# Editing a minibinder against foldase protein PrsA

The target is foldase protein PrsA from Erysipelotrichales.

Target sequence: MKKNIIPLVVAGTLLVGCGSSSAINYTSEVSNGDKAVITIGDTKITNNEIYHHLLKQFGSSEVLSLALTYIADQEVTDKEAIKTKVDEKVASTKESLTTTSLDEVAKQYGFKNEQEYIDKIITVGVKQDLLKEKYIDKNYNDLIKEYKVKYLKIITVDTESGALSLIDKVKEGTDFDTVMTENSGSDIGLVTTKSTNVDSKIIEKLDKFTKDGIYNKVIKTSESKYAVVYVYNSDKSKIKDDVKSGLASVSEMSAKMESYYLKQYNFDIYEEAIKDEIKESNKDYLG

Starting binder: MGSFTLEVLKVIFYFHARKQGADDEEAKRLAKESVEYVREHGLQDNPAEIQALLLEIARAVRASR

All structures and binding effects here are computed predictions, not measurements.

## Round 1: I12→W and R65→L

The variant with I12→W and R65→L is predicted to bind far more weakly than the starting design, which remains the running best. Binder I12, in helix 1, rests against target V105 and Y109, while the binder's terminal R65 forms a salt bridge with target E258. The variant has no reliable bound structure, so we can only infer that tryptophan crowds the first site or that leucine's missing charge weakens the second.

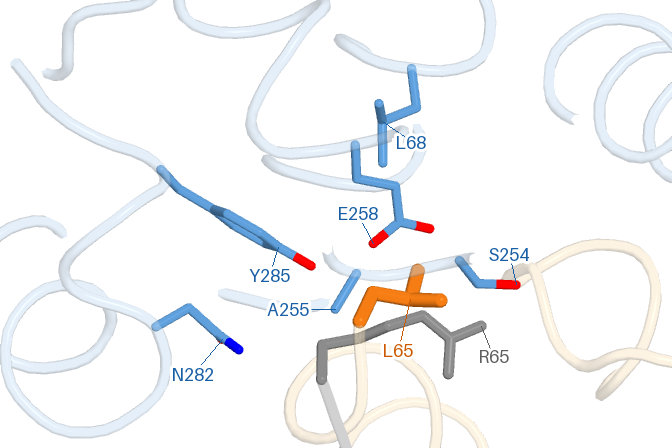
R65→L is overlaid on the earlier pose, with the old side chain gray, the new one orange, and target residues including S254, A255 and E258 blue. Only one of the repeated predictions is pictured each time, with dashes for its possible hydrogen bonds; some don't hold up in repeat predictions, and the text doesn't count them.

## Round 2: A48→I and R62→L

With A48→I and R62→L, predicted affinity worsens sharply, and both are dropped. In binder helix 3, A48 makes no lasting contact, whereas R62 lies against target S61 and L64 and pairs with E258. Leucine cannot form that salt bridge, a plausible cost, although the variant cannot be placed with confidence.

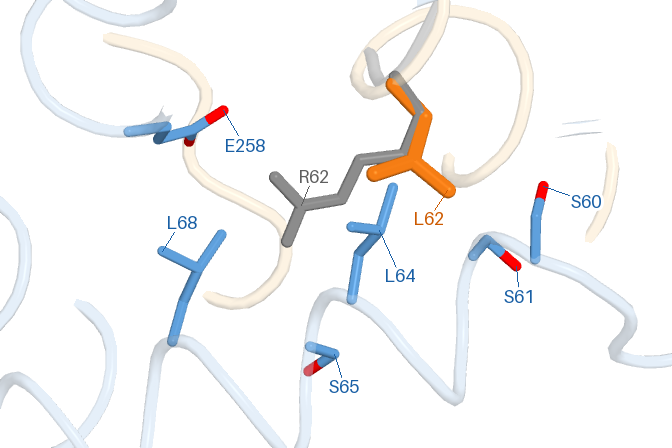
R62→L is overlaid on the earlier pose near target S61, L64 and E258.

## Round 3: E7→T and R62→Y

Together, E7→T and R62→Y appear to impair modelled binding severely, so neither is kept. Binder E7, in helix 1, hydrogen bonds to the backbone and side chains of T98 and T99 in a target loop. Threonine may be too short to do so, and tyrosine removes the charge at binder position 62. With the new pose uncertain, either could be responsible.

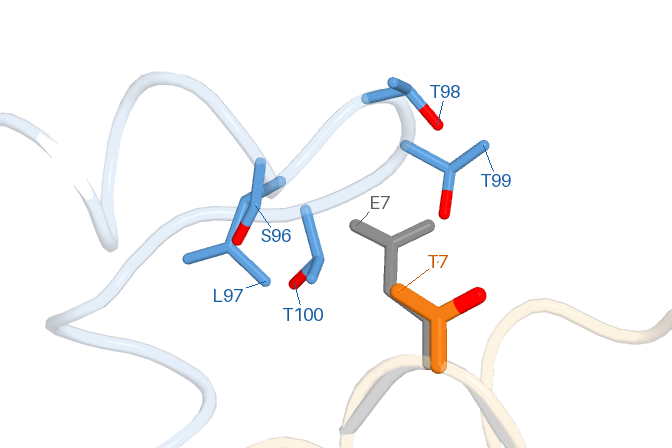
E7→T is overlaid on the earlier pose beside target L97, T98 and T99.

## Round 4: F15→H and R18→S

If you make F15→H and R18→S, predicted binding goes up greatly, and this becomes the running best. In helix 1, binder F15 sits among target T93, Y117 and I122. Histidine keeps these neighbours, reaches I121 and adds hydrogen bonds to T93 and Y117, suggesting that a polar ring suits their hydroxyls.

Binder R18 pairs with target D129 but lies near the like-charged target K89. Serine gives up the salt bridge and may relieve that repulsion. Binder D24 also loses its salt bridge to target K89, and binder A52 and L53 leave target V9 and I6. The gain comes despite these losses and cannot be assigned to one edit.

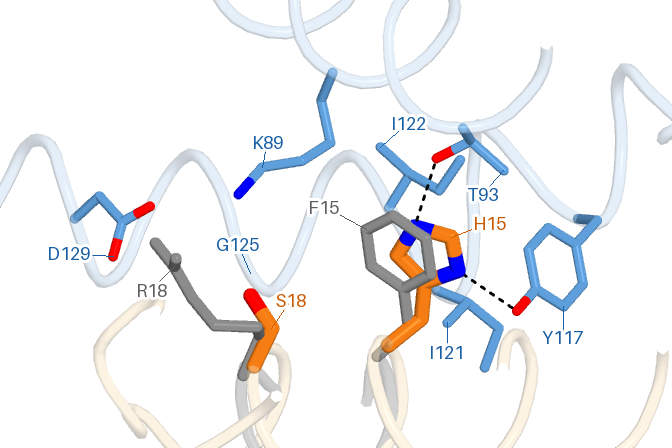
F15→H and R18→S are shown with target K89, T93, Y117 and D129.

## Round 5: S3→D and R62→P

As a variant of the running best, S3→D with R62→P is a much weaker predicted binder and is discarded. Binder S3, in the opening loop, only grazes target Q108. Proline at binder position 62 cannot pair with target E258 and may distort helix 3, though no dependable pose is available to confirm this.

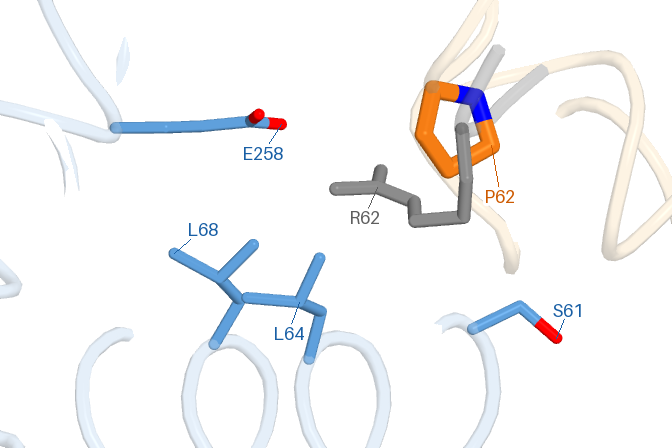
R62→P is overlaid on the earlier pose near target S61, L64 and E258.

## Round 6: A48→T and R65→W

Next come A48→T and R65→W. Computed affinity worsens, and the running best stands. Binder position 48 has no steady contact either way. Binder W65 still lies against target S254, A255 and E258, but packing seems not to replace the salt bridge. Binder H16 also loses its hydrogen bond to target Y109, and binder R62 leaves target S61.

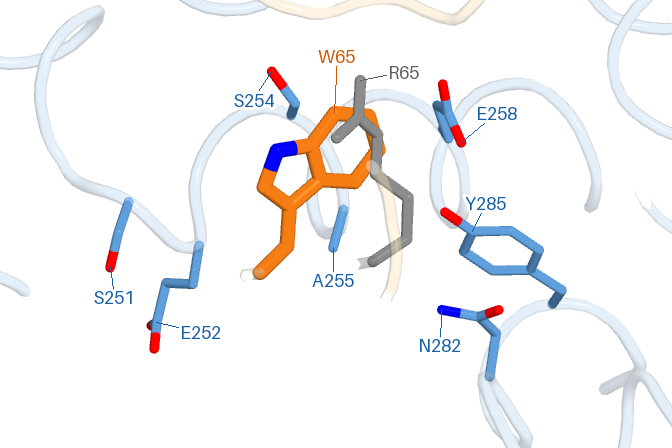
R65→W is shown with target S254, A255 and E258.

## Round 7: M1→S and R62→E

M1→S and R62→E appear to damage predicted binding heavily and are not carried forward. Binder M1 touches target Y109, and serine offers less hydrophobic surface. Glutamate at binder position 62 reverses the charge facing target E258. Repulsion is a reasonable guess, but the variant's placement is unresolved.

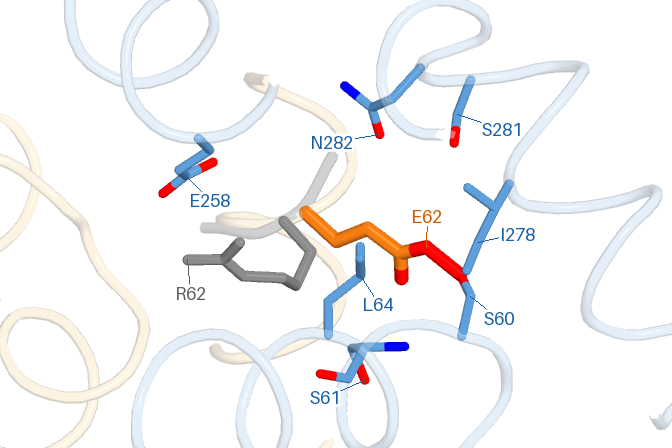
R62→E is shown with target S61, L64, E258 and N282.

## Round 8: L54→A and L55→E

If you make L54→A and L55→E, expected binding falls steeply, so both leucines stay. In helix 3, binder L54 meets target Y109 and binder L55 meets target F58. Shortening one and charging the other may weaken packing against these rings, although the variant yields no trustworthy pose.

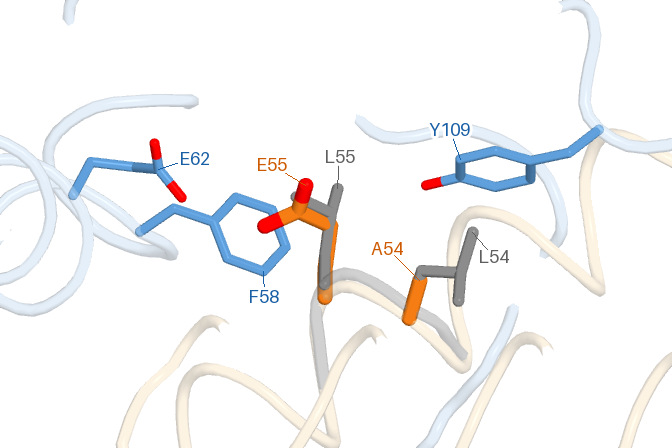
L54→A and L55→E are overlaid on the earlier pose near target F58, E62 and Y109.

## Round 9: V8→W and K19→I

The variant carrying V8→W and K19→I, both in helix 1, is a weaker predicted binder and is set aside. Binder W8 keeps valine's contacts with target V105 and Q108, adding Y109 and a hydrogen bond to the V105 backbone. Binder I19, like lysine, touches target I121 and V124.

Elsewhere, binder I12 gains target Y117, but binder L54 and R65 lose packing against target Y109 and E258, respectively. The bulky ring may compete for Y109, but these mixed changes do not clearly explain the decline.

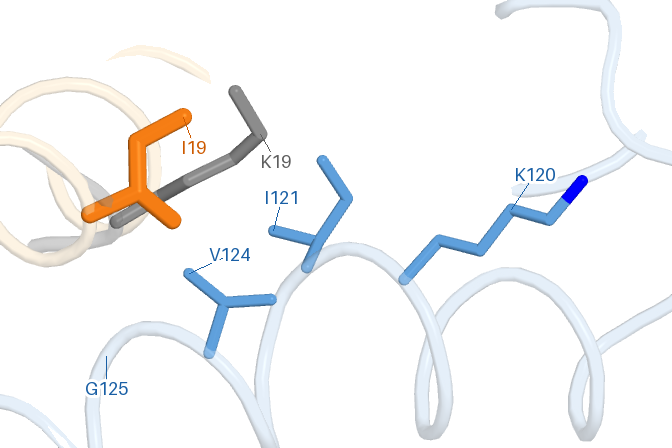
K19→I is shown with target K120, I121, V124 and G125.

## Round 10: E7→D and L55→A

With E7→D and L55→A, modelled affinity worsens greatly, and neither is retained. Binder D7 keeps the charge but is one carbon shorter. Of glutamate's contacts with target L97, T98 and T99, it retains only a hydrogen bond to T98. Binder A55 still touches target F58, while binder R62 leaves target S61. Reach at position 7 probably matters, though the pair does not isolate it.

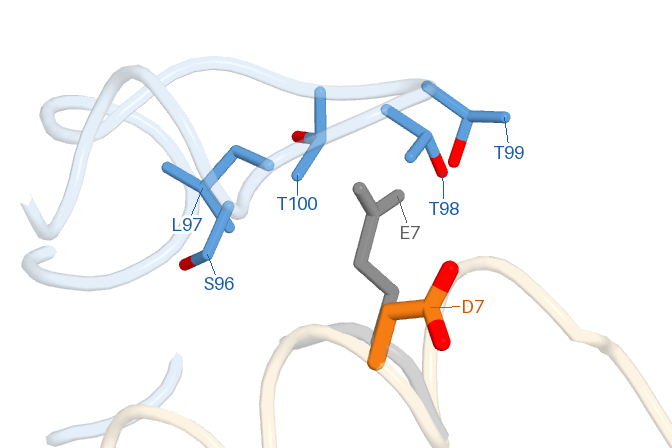
E7→D is shown beside target L97, T98 and T99.

## Round 11: H15→E and S64→W

H15→E and S64→W appear to weaken computed binding drastically, leaving the running best unchanged. Binder S64, at the end of helix 3, has no persistent partner. Glutamate at binder position 15 replaces a ring with a charge beside the hydrophobic target I121 and I122. That seems unfavorable, but no reliable structure settles the cause.

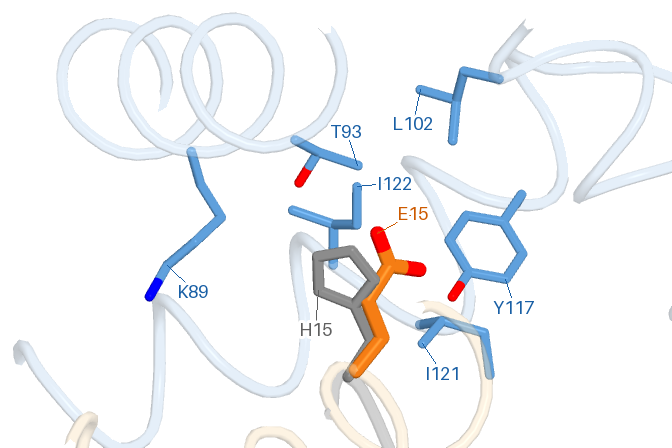
H15→E is overlaid on the earlier pose among target T93, Y117, I121 and I122.

## Round 12: F4→H and R65→M

If you make F4→H and R65→M, predicted binding goes far down, and both are rejected. Binder F4, in the opening loop, leans on target Q108, which histidine only brushes. Binder M65 preserves packing with target S254, A255 and E258 but loses the salt bridge. Either loss could contribute.

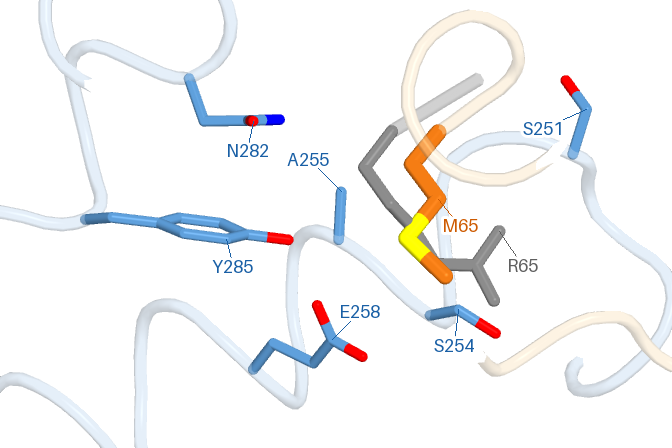
R65→M is shown with target S254, A255 and E258.

## Round 13: V8→Q and L55→F

The variant with V8→Q and L55→F is a stronger predicted binder and becomes the running best. Binder Q8 keeps target V105 and Q108 as neighbours and adds a hydrogen bond to T100. Its slender amide may suit this polar loop edge better than valine or bulky tryptophan.

Nearby, the backbone of binder G2 now hydrogen bonds to target Q108, and binder E7 touches target T100. Binder F55 meets target F58, as leucine does. The new contacts cluster near position 8, but the ring may also help.

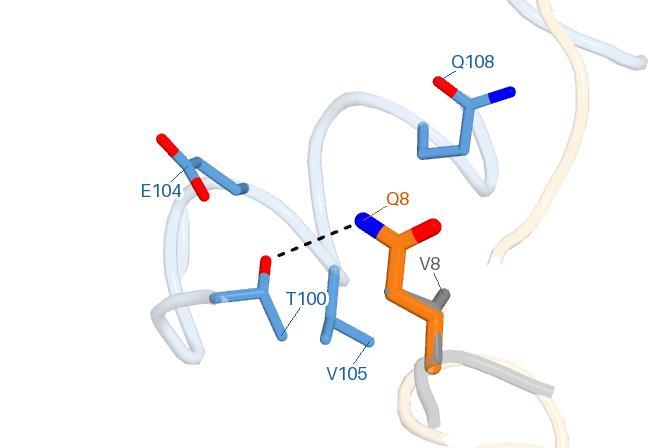
V8→Q is shown with target T100, E104, V105 and Q108.

## Round 14: R62→A and R65→E

Now take R62→A and R65→E. Expected affinity worsens sharply, so the arginines stay. Binder A62 merely skims target N282, and binder E65 retains only target A255. Both salt bridges to target E258 vanish, which supports the inference that this patch favors positive charge.

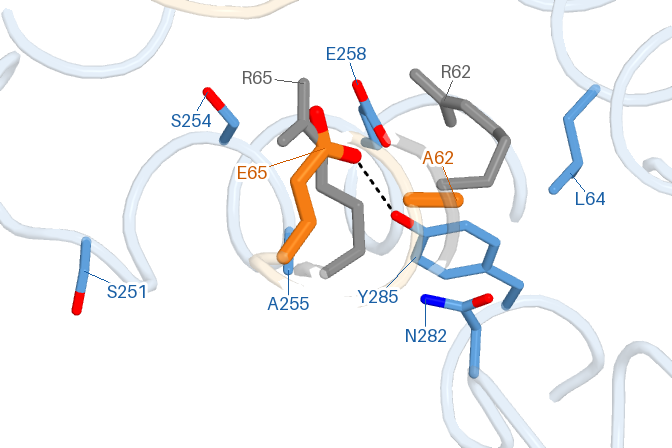
R62→A and R65→E are shown with target L64, A255, E258 and N282.

## Round 15: H16→W and Q51→V

H16→W and Q51→V appear to impair modelled binding and are dropped. Binder W16, in helix 1, scarcely reaches target Y109 and I121, just like histidine, and position 51 in helix 3 stays unengaged. Binder V11, Y14 and H15 lose contacts with target L97, K89 and I121, respectively. The larger ring may unsettle helix 1, outweighing new contacts from binder E56 and R62 to target P7 and N282.

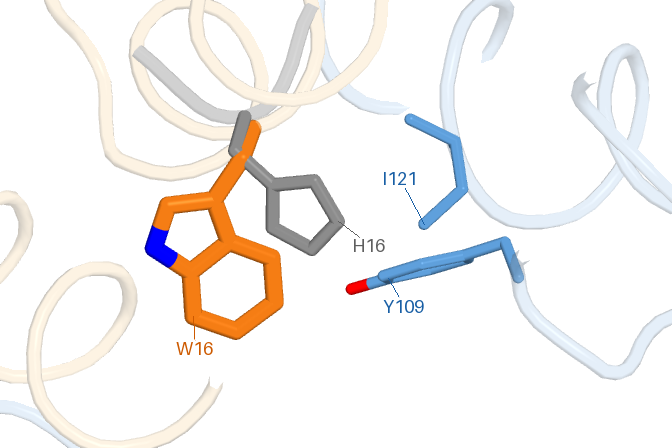
H16→W is shown with target Y109 and I121.

## Round 16: K19→A and F55→R

If you make K19→A and F55→R, predicted binding goes up, and both join the running best. Binder A19 keeps target V124 but loses I121, binder R55 still rests on target F58, and binder E7 loses its hydrogen bond to the target T98 side chain. These contacts do not explain the gain. Perhaps alanine fits more easily than lysine or isoleucine, or arginine's charge interacts favorably with the aromatic ring.

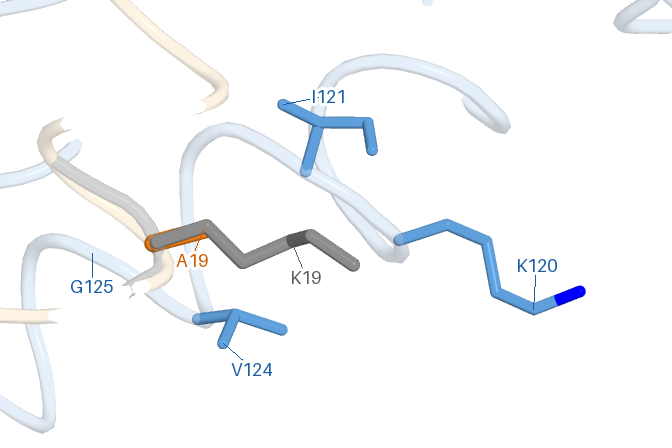
K19→A is shown with target K120, I121, V124 and G125.

## What the predictions favor

The overall best carries V8→Q, F15→H, R18→S, K19→A and L55→R, and is predicted to bind far better than the start, with a confidently modelled interface.

Final binder: MGSFTLEQLKVIFYHHASAQGADDEEAKRLAKESVEYVREHGLQDNPAEIQALLREIARAVRASR

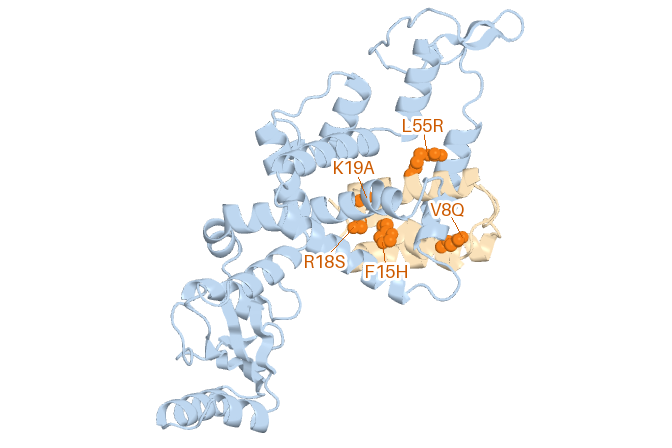
The final complex shows the target in pale blue and the binder in pale orange, with side chains that differ from the start as orange spheres.

Because the edits come in pairs, preferences at single positions are inferences. On helix 1, the predictions favor side chains that both pack and hydrogen bond: a long glutamate at 7 for the target's L97–T100 loop, glutamine at 8 for target T100, and histidine at 15 for target T93 and Y117. They also favor small residues at binder positions 18 and 19, and keeping the binder's hydrophobic F4, I12 and L54 around target Y109.

Toward the binder's other end, they favor arginines at 62 and 65, both paired with target E258, since every variant replacing either fares worse. Position 55 accepts leucine, phenylalanine or arginine against target F58. The predictions argue against shortening position 7, placing an acid at 15, 55, 62 or 65, and introducing tryptophan at 8, 12 or 16.